User: The target is the chemotaxis protein CheX from Gammaproteobacteria.

Target sequence: MDENDIQILIDGTVHYFRSTVGQSTEVGAPYLVEDREPVVSDFTGIIAISGVYTGCVYFTAPRAMLRHILMVNGETRADAEFMADVVGEVANTISGNARRHFGSEFEISVPEVFEGRAKDGQLQLAERSFVIPIAWRQYRASLVVSLID

Starting minibinder sequence: NLILLNPLGLYMLVMVYADIVFDEGEIKDRDEVKEGSIEFAKQEGYEVDEKMLDKLLDYLAFLFEKNGILDIEEYDKNQGKIYEESEEFAKKQ

Expert: Every structure and binding outcome here is computed, and none is measured.

User: Does changing the binder by Y11->F and Y83->H do anything to binding?

Expert: Yes, it strengthens predicted binding, and both changes carry forward. In helix 4, H83 still rests against target A78 and D79, though the tyrosine's backbone hydrogen bond to target A78 goes, as does binder E87's salt bridge to target R77. Position 11, in helix 1, loses a faint touch on target T76. These losses don't explain the gain.

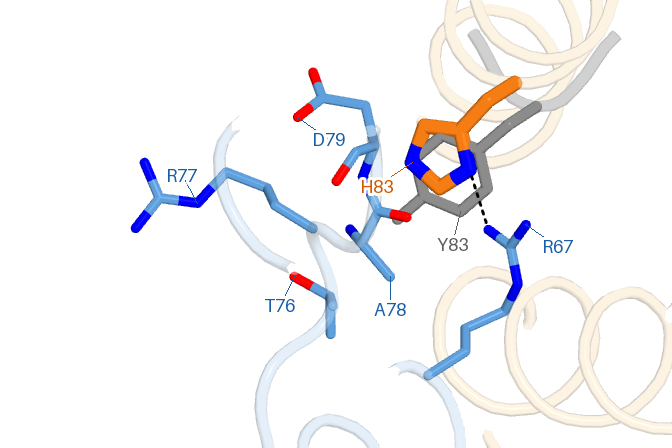
Y83->H near target R77, A78 and D79, with the old side chain gray, the new one orange and target residues blue. Only one of the repeated predictions is pictured each time, with dashes for its possible hydrogen bonds; the text counts only contacts that most of the models share.

User: Describe the change in predicted affinity from L13->K, E44->Q and Q79->E.

Expert: It falls sharply, so the changes are dropped. No reliable bound structure emerges. Beforehand, binder E44 in helix 2 pairs with target R137, Q79 in helix 4 lies against target R63, and L13 grazes target M71. Neutralizing E44 would remove a salt bridge, but all three changes alter charge.

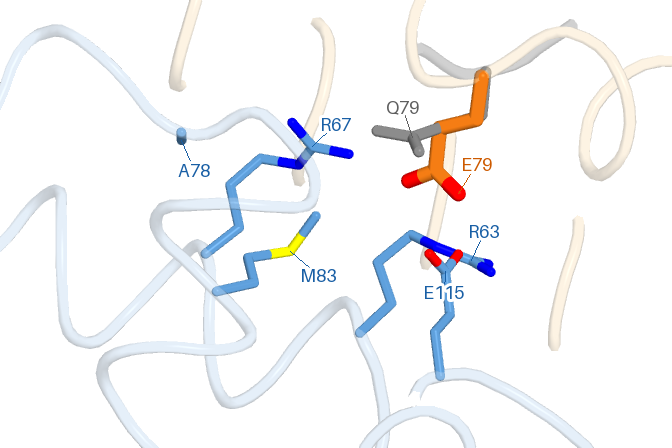
Q79->E, overlaid on the earlier pose, near target R63 and R67.

User: Would you expect D19->W, E44->Q and D76->E to loosen the binder's hold?

Expert: Yes, the predicted hold loosens greatly, and the binder's placement is uncertain. In the best design so far, which stays, D19, E44 and D76 form salt bridges with target R67, R137 and R63, respectively. Removing two of those acids plausibly suits this arginine-rich surface poorly.

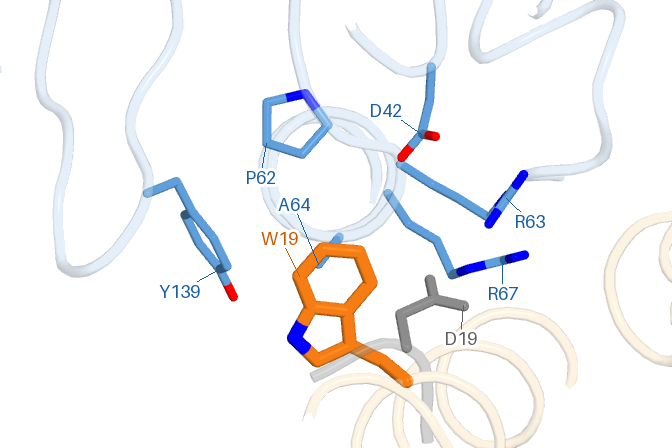
D19->W, overlaid on the earlier pose, near target R63, A64 and R67.

User: Do A18->T and D23->E affect binding at all?

Expert: Yes, modelled binding strengthens, and both helix 1 changes stay. The longer E23 reaches target A64, touching it and hydrogen-bonding to its backbone, while remaining near the like-charged target D42. Position 18 has no lasting contact before or after. The added reach may help, though this step doesn't isolate it.

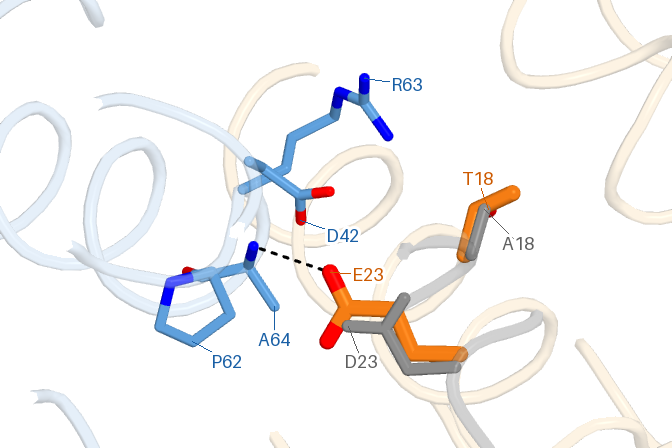
D23->E and A18->T, with target D42, R63 and A64.

User: What happens to predicted affinity with M12->Y and Q79->W?

Expert: It drops steeply, and neither is kept. Binder M12, in helix 1, nestles among target L70, M71, T76 and A78, whereas tyrosine meets only T76 and R77. Binder W79 gains contacts, including target F43, M83 and E115, but loses glutamine's hydrogen bond to target R67. Those gains apparently cannot replace the flexible methionine's fit, the hydrogen bond, or both.

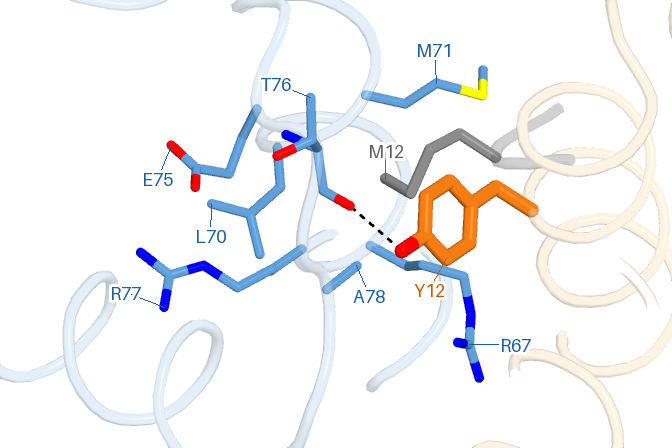
M12->Y beside target L70, M71, T76 and R77.

User: Would L13->V, K28->F and E87->K loosen the hold?

Expert: No, the computed hold tightens, making this the best design so far. Position 13 in helix 1 still only brushes target M71, and position 87 in helix 4 still skims target T76 and R77. Loop position 28 has no stable contact either way. Binder F40 newly meets target M71, so the benefit may be indirect.

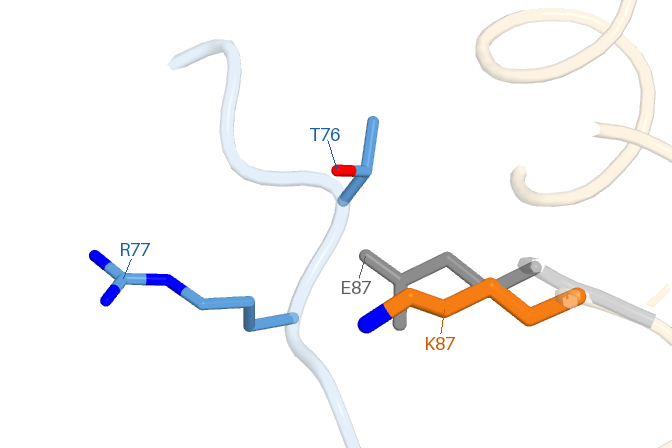
E87->K beside target T76 and R77.

User: Do F11->N and E44->G make any difference to binding?

Expert: Yes, they greatly weaken predicted binding and are discarded. The complex cannot be modelled reliably. Glycine cannot supply E44's salt bridge to target R137 or its hydrogen bond to target H68, and may destabilize helix 2. Binder F11 only grazes target T76, but could matter to the fold.

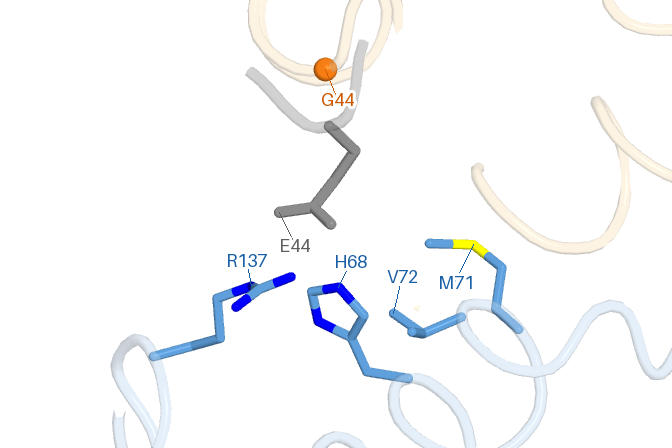
E44->G, overlaid on the earlier pose, near target H68 and R137.

User: Describe how predicted affinity responds to F40->H and K87->H.

Expert: It falls a long way, so F40 and K87 remain. The variant has no dependable placement. Binder F40, in helix 2, covers target H68 and M71, while K87 hardly reaches the target. A more polar ring probably suits that methionine less well.

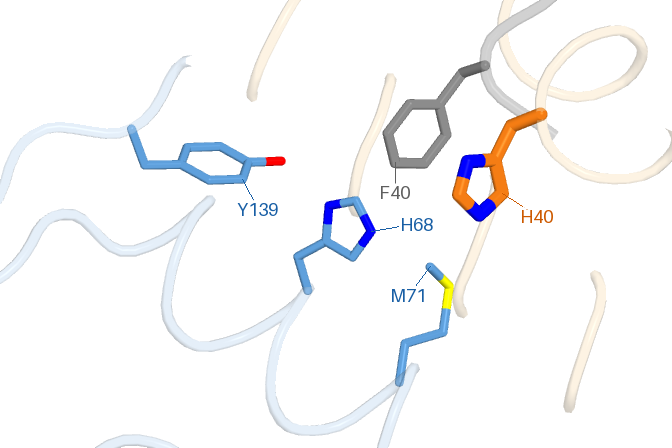
F40->H with target H68, M71 and Y139.

User: Would you expect a looser hold from D19->E and F40->W?

Expert: Yes, a far looser one is predicted, and both are set aside. No clear binding arrangement emerges. Each change preserves chemical character but adds size, which suggests limited room where binder D19 meets target R67, where binder F40 meets target H68 and M71, or at both sites.

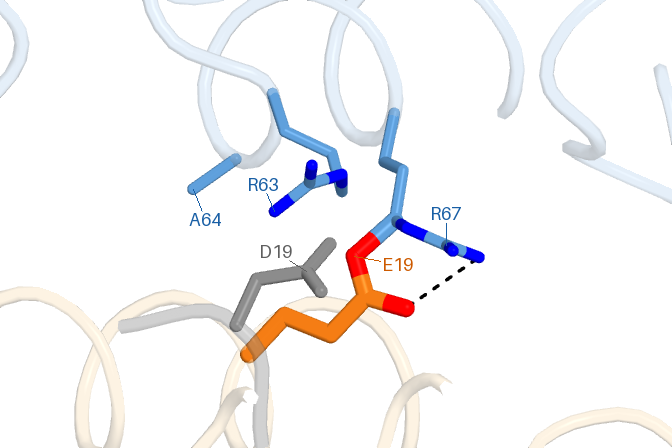
D19->E with target R63, A64 and R67.

User: Do I20->E, D76->E and H83->Y do anything to binding?

Expert: Yes, modelled binding becomes much weaker, and none is kept. In helix 1, position 20 trades nonpolar contact with target Y139 for a hydrogen bond to target Q138. Binder E76 retains the salt bridge to target R63. Binder Y83 bonds to the backbone of target T76 and A78 but loses the bond H83 now makes to target R67. Losing the Y139 or R67 contact could contribute.

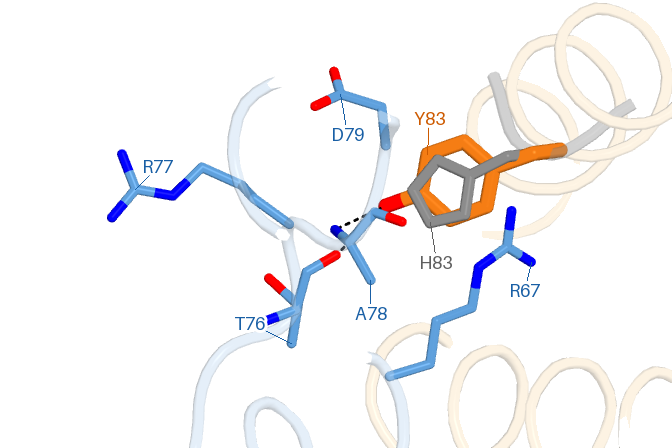
H83->Y near target R67, T76 and A78.

User: How does predicted affinity change with L8->F and Q79->F?

Expert: It falls heavily, leaving the best design so far unchanged. The bound arrangement is unresolved. Phenylalanine cannot reproduce binder Q79's hydrogen bond to target R67, a loss shared with the earlier tryptophan. Binder L8, in helix 1, only skims target T76, though added bulk there may also hurt.

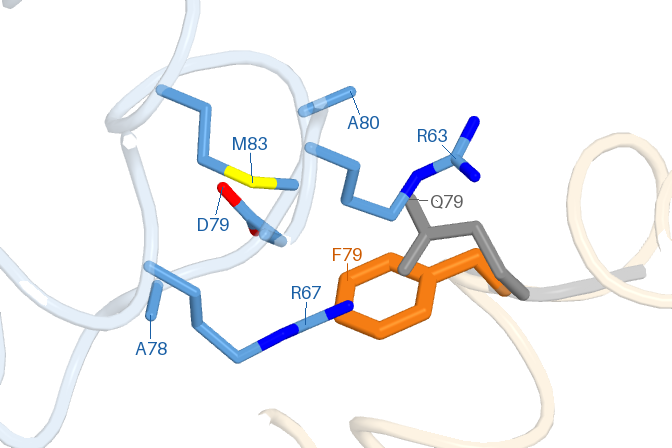
Q79->F, overlaid on the earlier pose, near target R63 and R67.

User: Should I72->K and H83->N loosen the hold?

Expert: No, they tighten it in the prediction, and both helix 4 changes carry forward. Where I72 has no lasting contact, K72 forms a salt bridge with target D42, despite sitting near the positive target R63. Binder N83 keeps the hydrogen bond to target R67 while releasing target A78 and D79. The new charge pair may help, but the credit can't be divided.

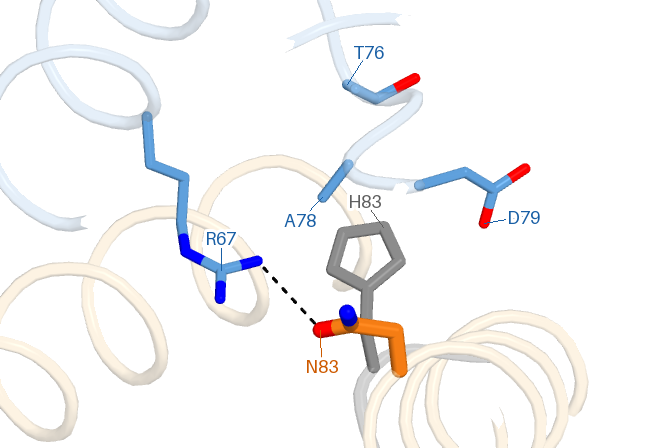
H83->N near target R67, A78 and D79.

User: Do D19->Y and I20->E alter binding at all?

Expert: Yes, they severely weaken predicted binding and are dropped. The binder finds no convincing position. Tyrosine removes the charge that pairs with target R67, and glutamate puts a charge where isoleucine meets target Y139. Either could undermine helix 1's grip.

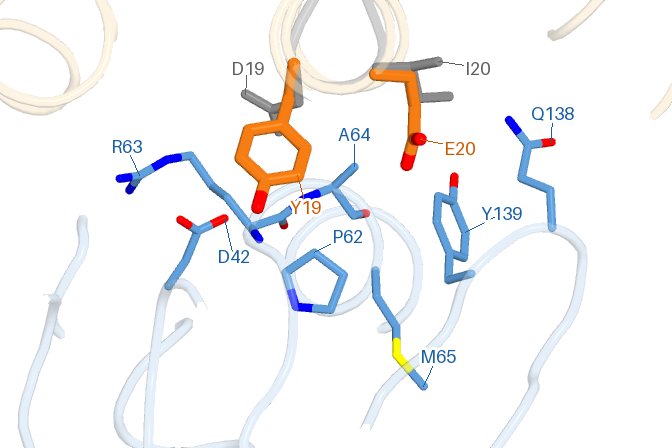
D19->Y and I20->E, overlaid on the earlier pose, near target R63, A64 and Y139.

User: Describe the effect of D19->L and Y75->R on predicted affinity.

Expert: It plunges, and neither stays. There is no trustworthy complex to inspect. Leucine is near aspartate in size but cannot form its salt bridge. Binder Y75, in helix 4, lightly touches target R63 and R67, which might repel an arginine.

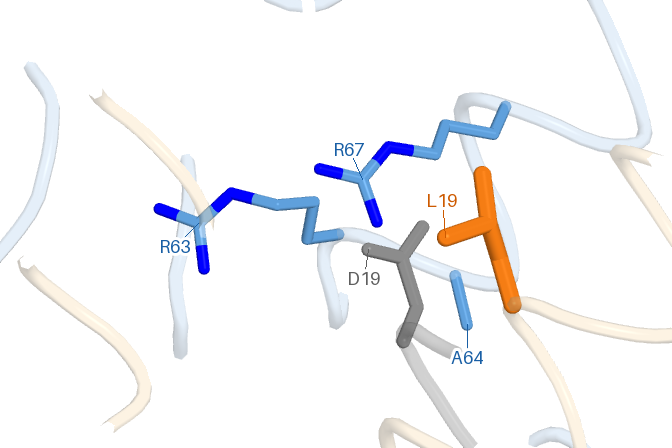
D19->L with target R63, A64 and R67.

User: Would you expect F11->L and N83->L to loosen the hold?

Expert: Yes, the modelled hold loosens, so both are discarded. Binder L83 touches target D79 instead of hydrogen-bonding to target R67. Position 11 loses its faint contact with target T76, and binder M12 leaves target L70. Both polar and nonpolar losses may count.

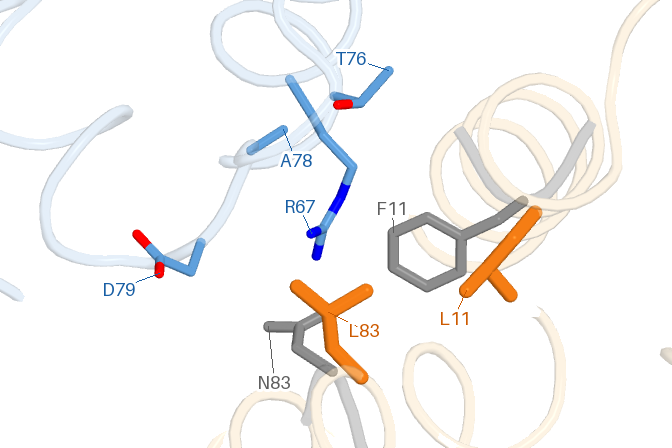
N83->L and F11->L, with target R67, T76 and D79.

User: Do I20->L and F40->R have any effect on binding?

Expert: Yes, predicted binding is far weaker, and neither is retained. Binder L20 keeps contact with target Y139 and adds Q138, but binder R40 abandons target H68 and M71 and merely brushes Q138. That makes position 40 the likelier cause, though it isn't changed alone.

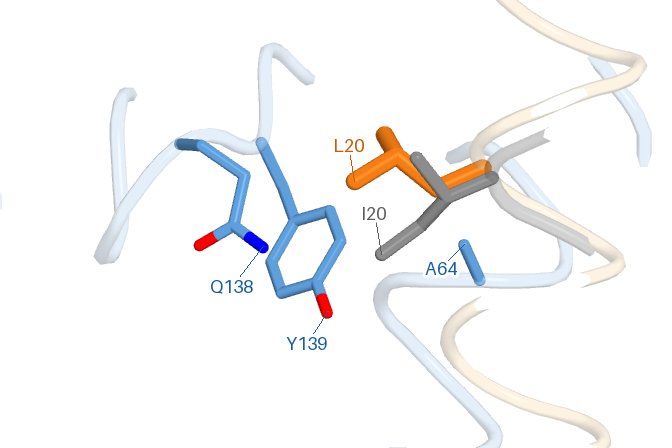
I20->L beside target A64, Q138 and Y139.

User: Where does predicted affinity go with M15->R and I20->A?

Expert: It falls, and both helix 1 changes are dropped. Binder R15 lies against target R67 as methionine does, but brings like charges together. The small A20 no longer reaches target Y139, and binder N83 loses its bond to target R67. Repulsion and lost contact are both plausible causes.

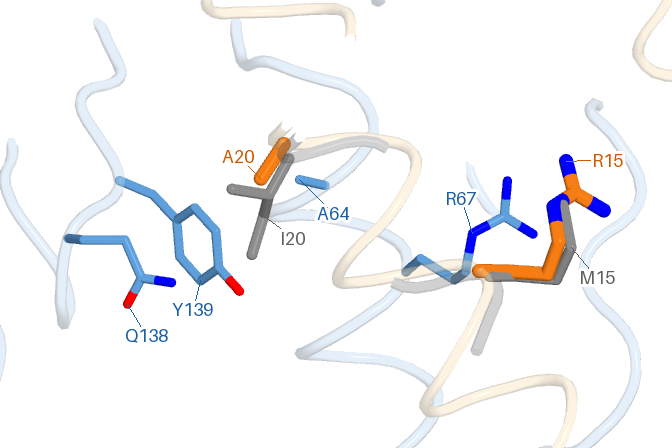
I20->A and M15->R, with target A64, R67 and Y139.

User: Which design comes out best, and what does this target want?

Expert: The design from the I72->K and H83->N step is best, with far stronger predicted binding than the start. Overall, it carries Y11->F, L13->V, A18->T, D23->E, K28->F, I72->K, Y83->N and E87->K.

Final sequence: NLILLNPLGLFMVVMVYTDIVFEEGEIFDRDEVKEGSIEFAKQEGYEVDEKMLDKLLDYLAFLFEKNGILDKEEYDKNQGKINEESKEFAKKQ

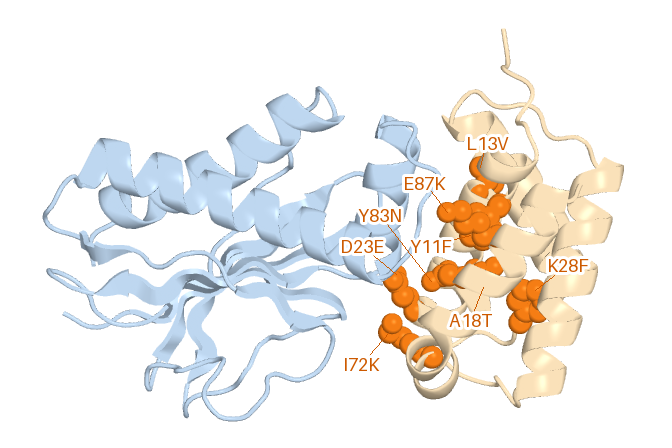
The final complex, with the target pale blue, the binder pale orange and side chains that differ from the start as orange spheres.

The predictions favor binder acids facing target arginines: D19 with R67, E44 with R137 and D76 with R63. Binder K72 adds a positive partner for target D42, and the neutral, polar Q79 and N83 hydrogen-bond to target R67.

They also favor fitted nonpolar side chains on the binder: M12 against target L70 and M71, M15 and V16 along target R67, I20 on target Y139, and F40 over target H68 and M71.

Because every step combines changes, these preferences are inferences. The predictions argue against removing the acids at binder positions 19 and 44, placing aromatic rings at 12 or 79, introducing charge at 15, 20 or 40, and enlarging D19 and F40 together.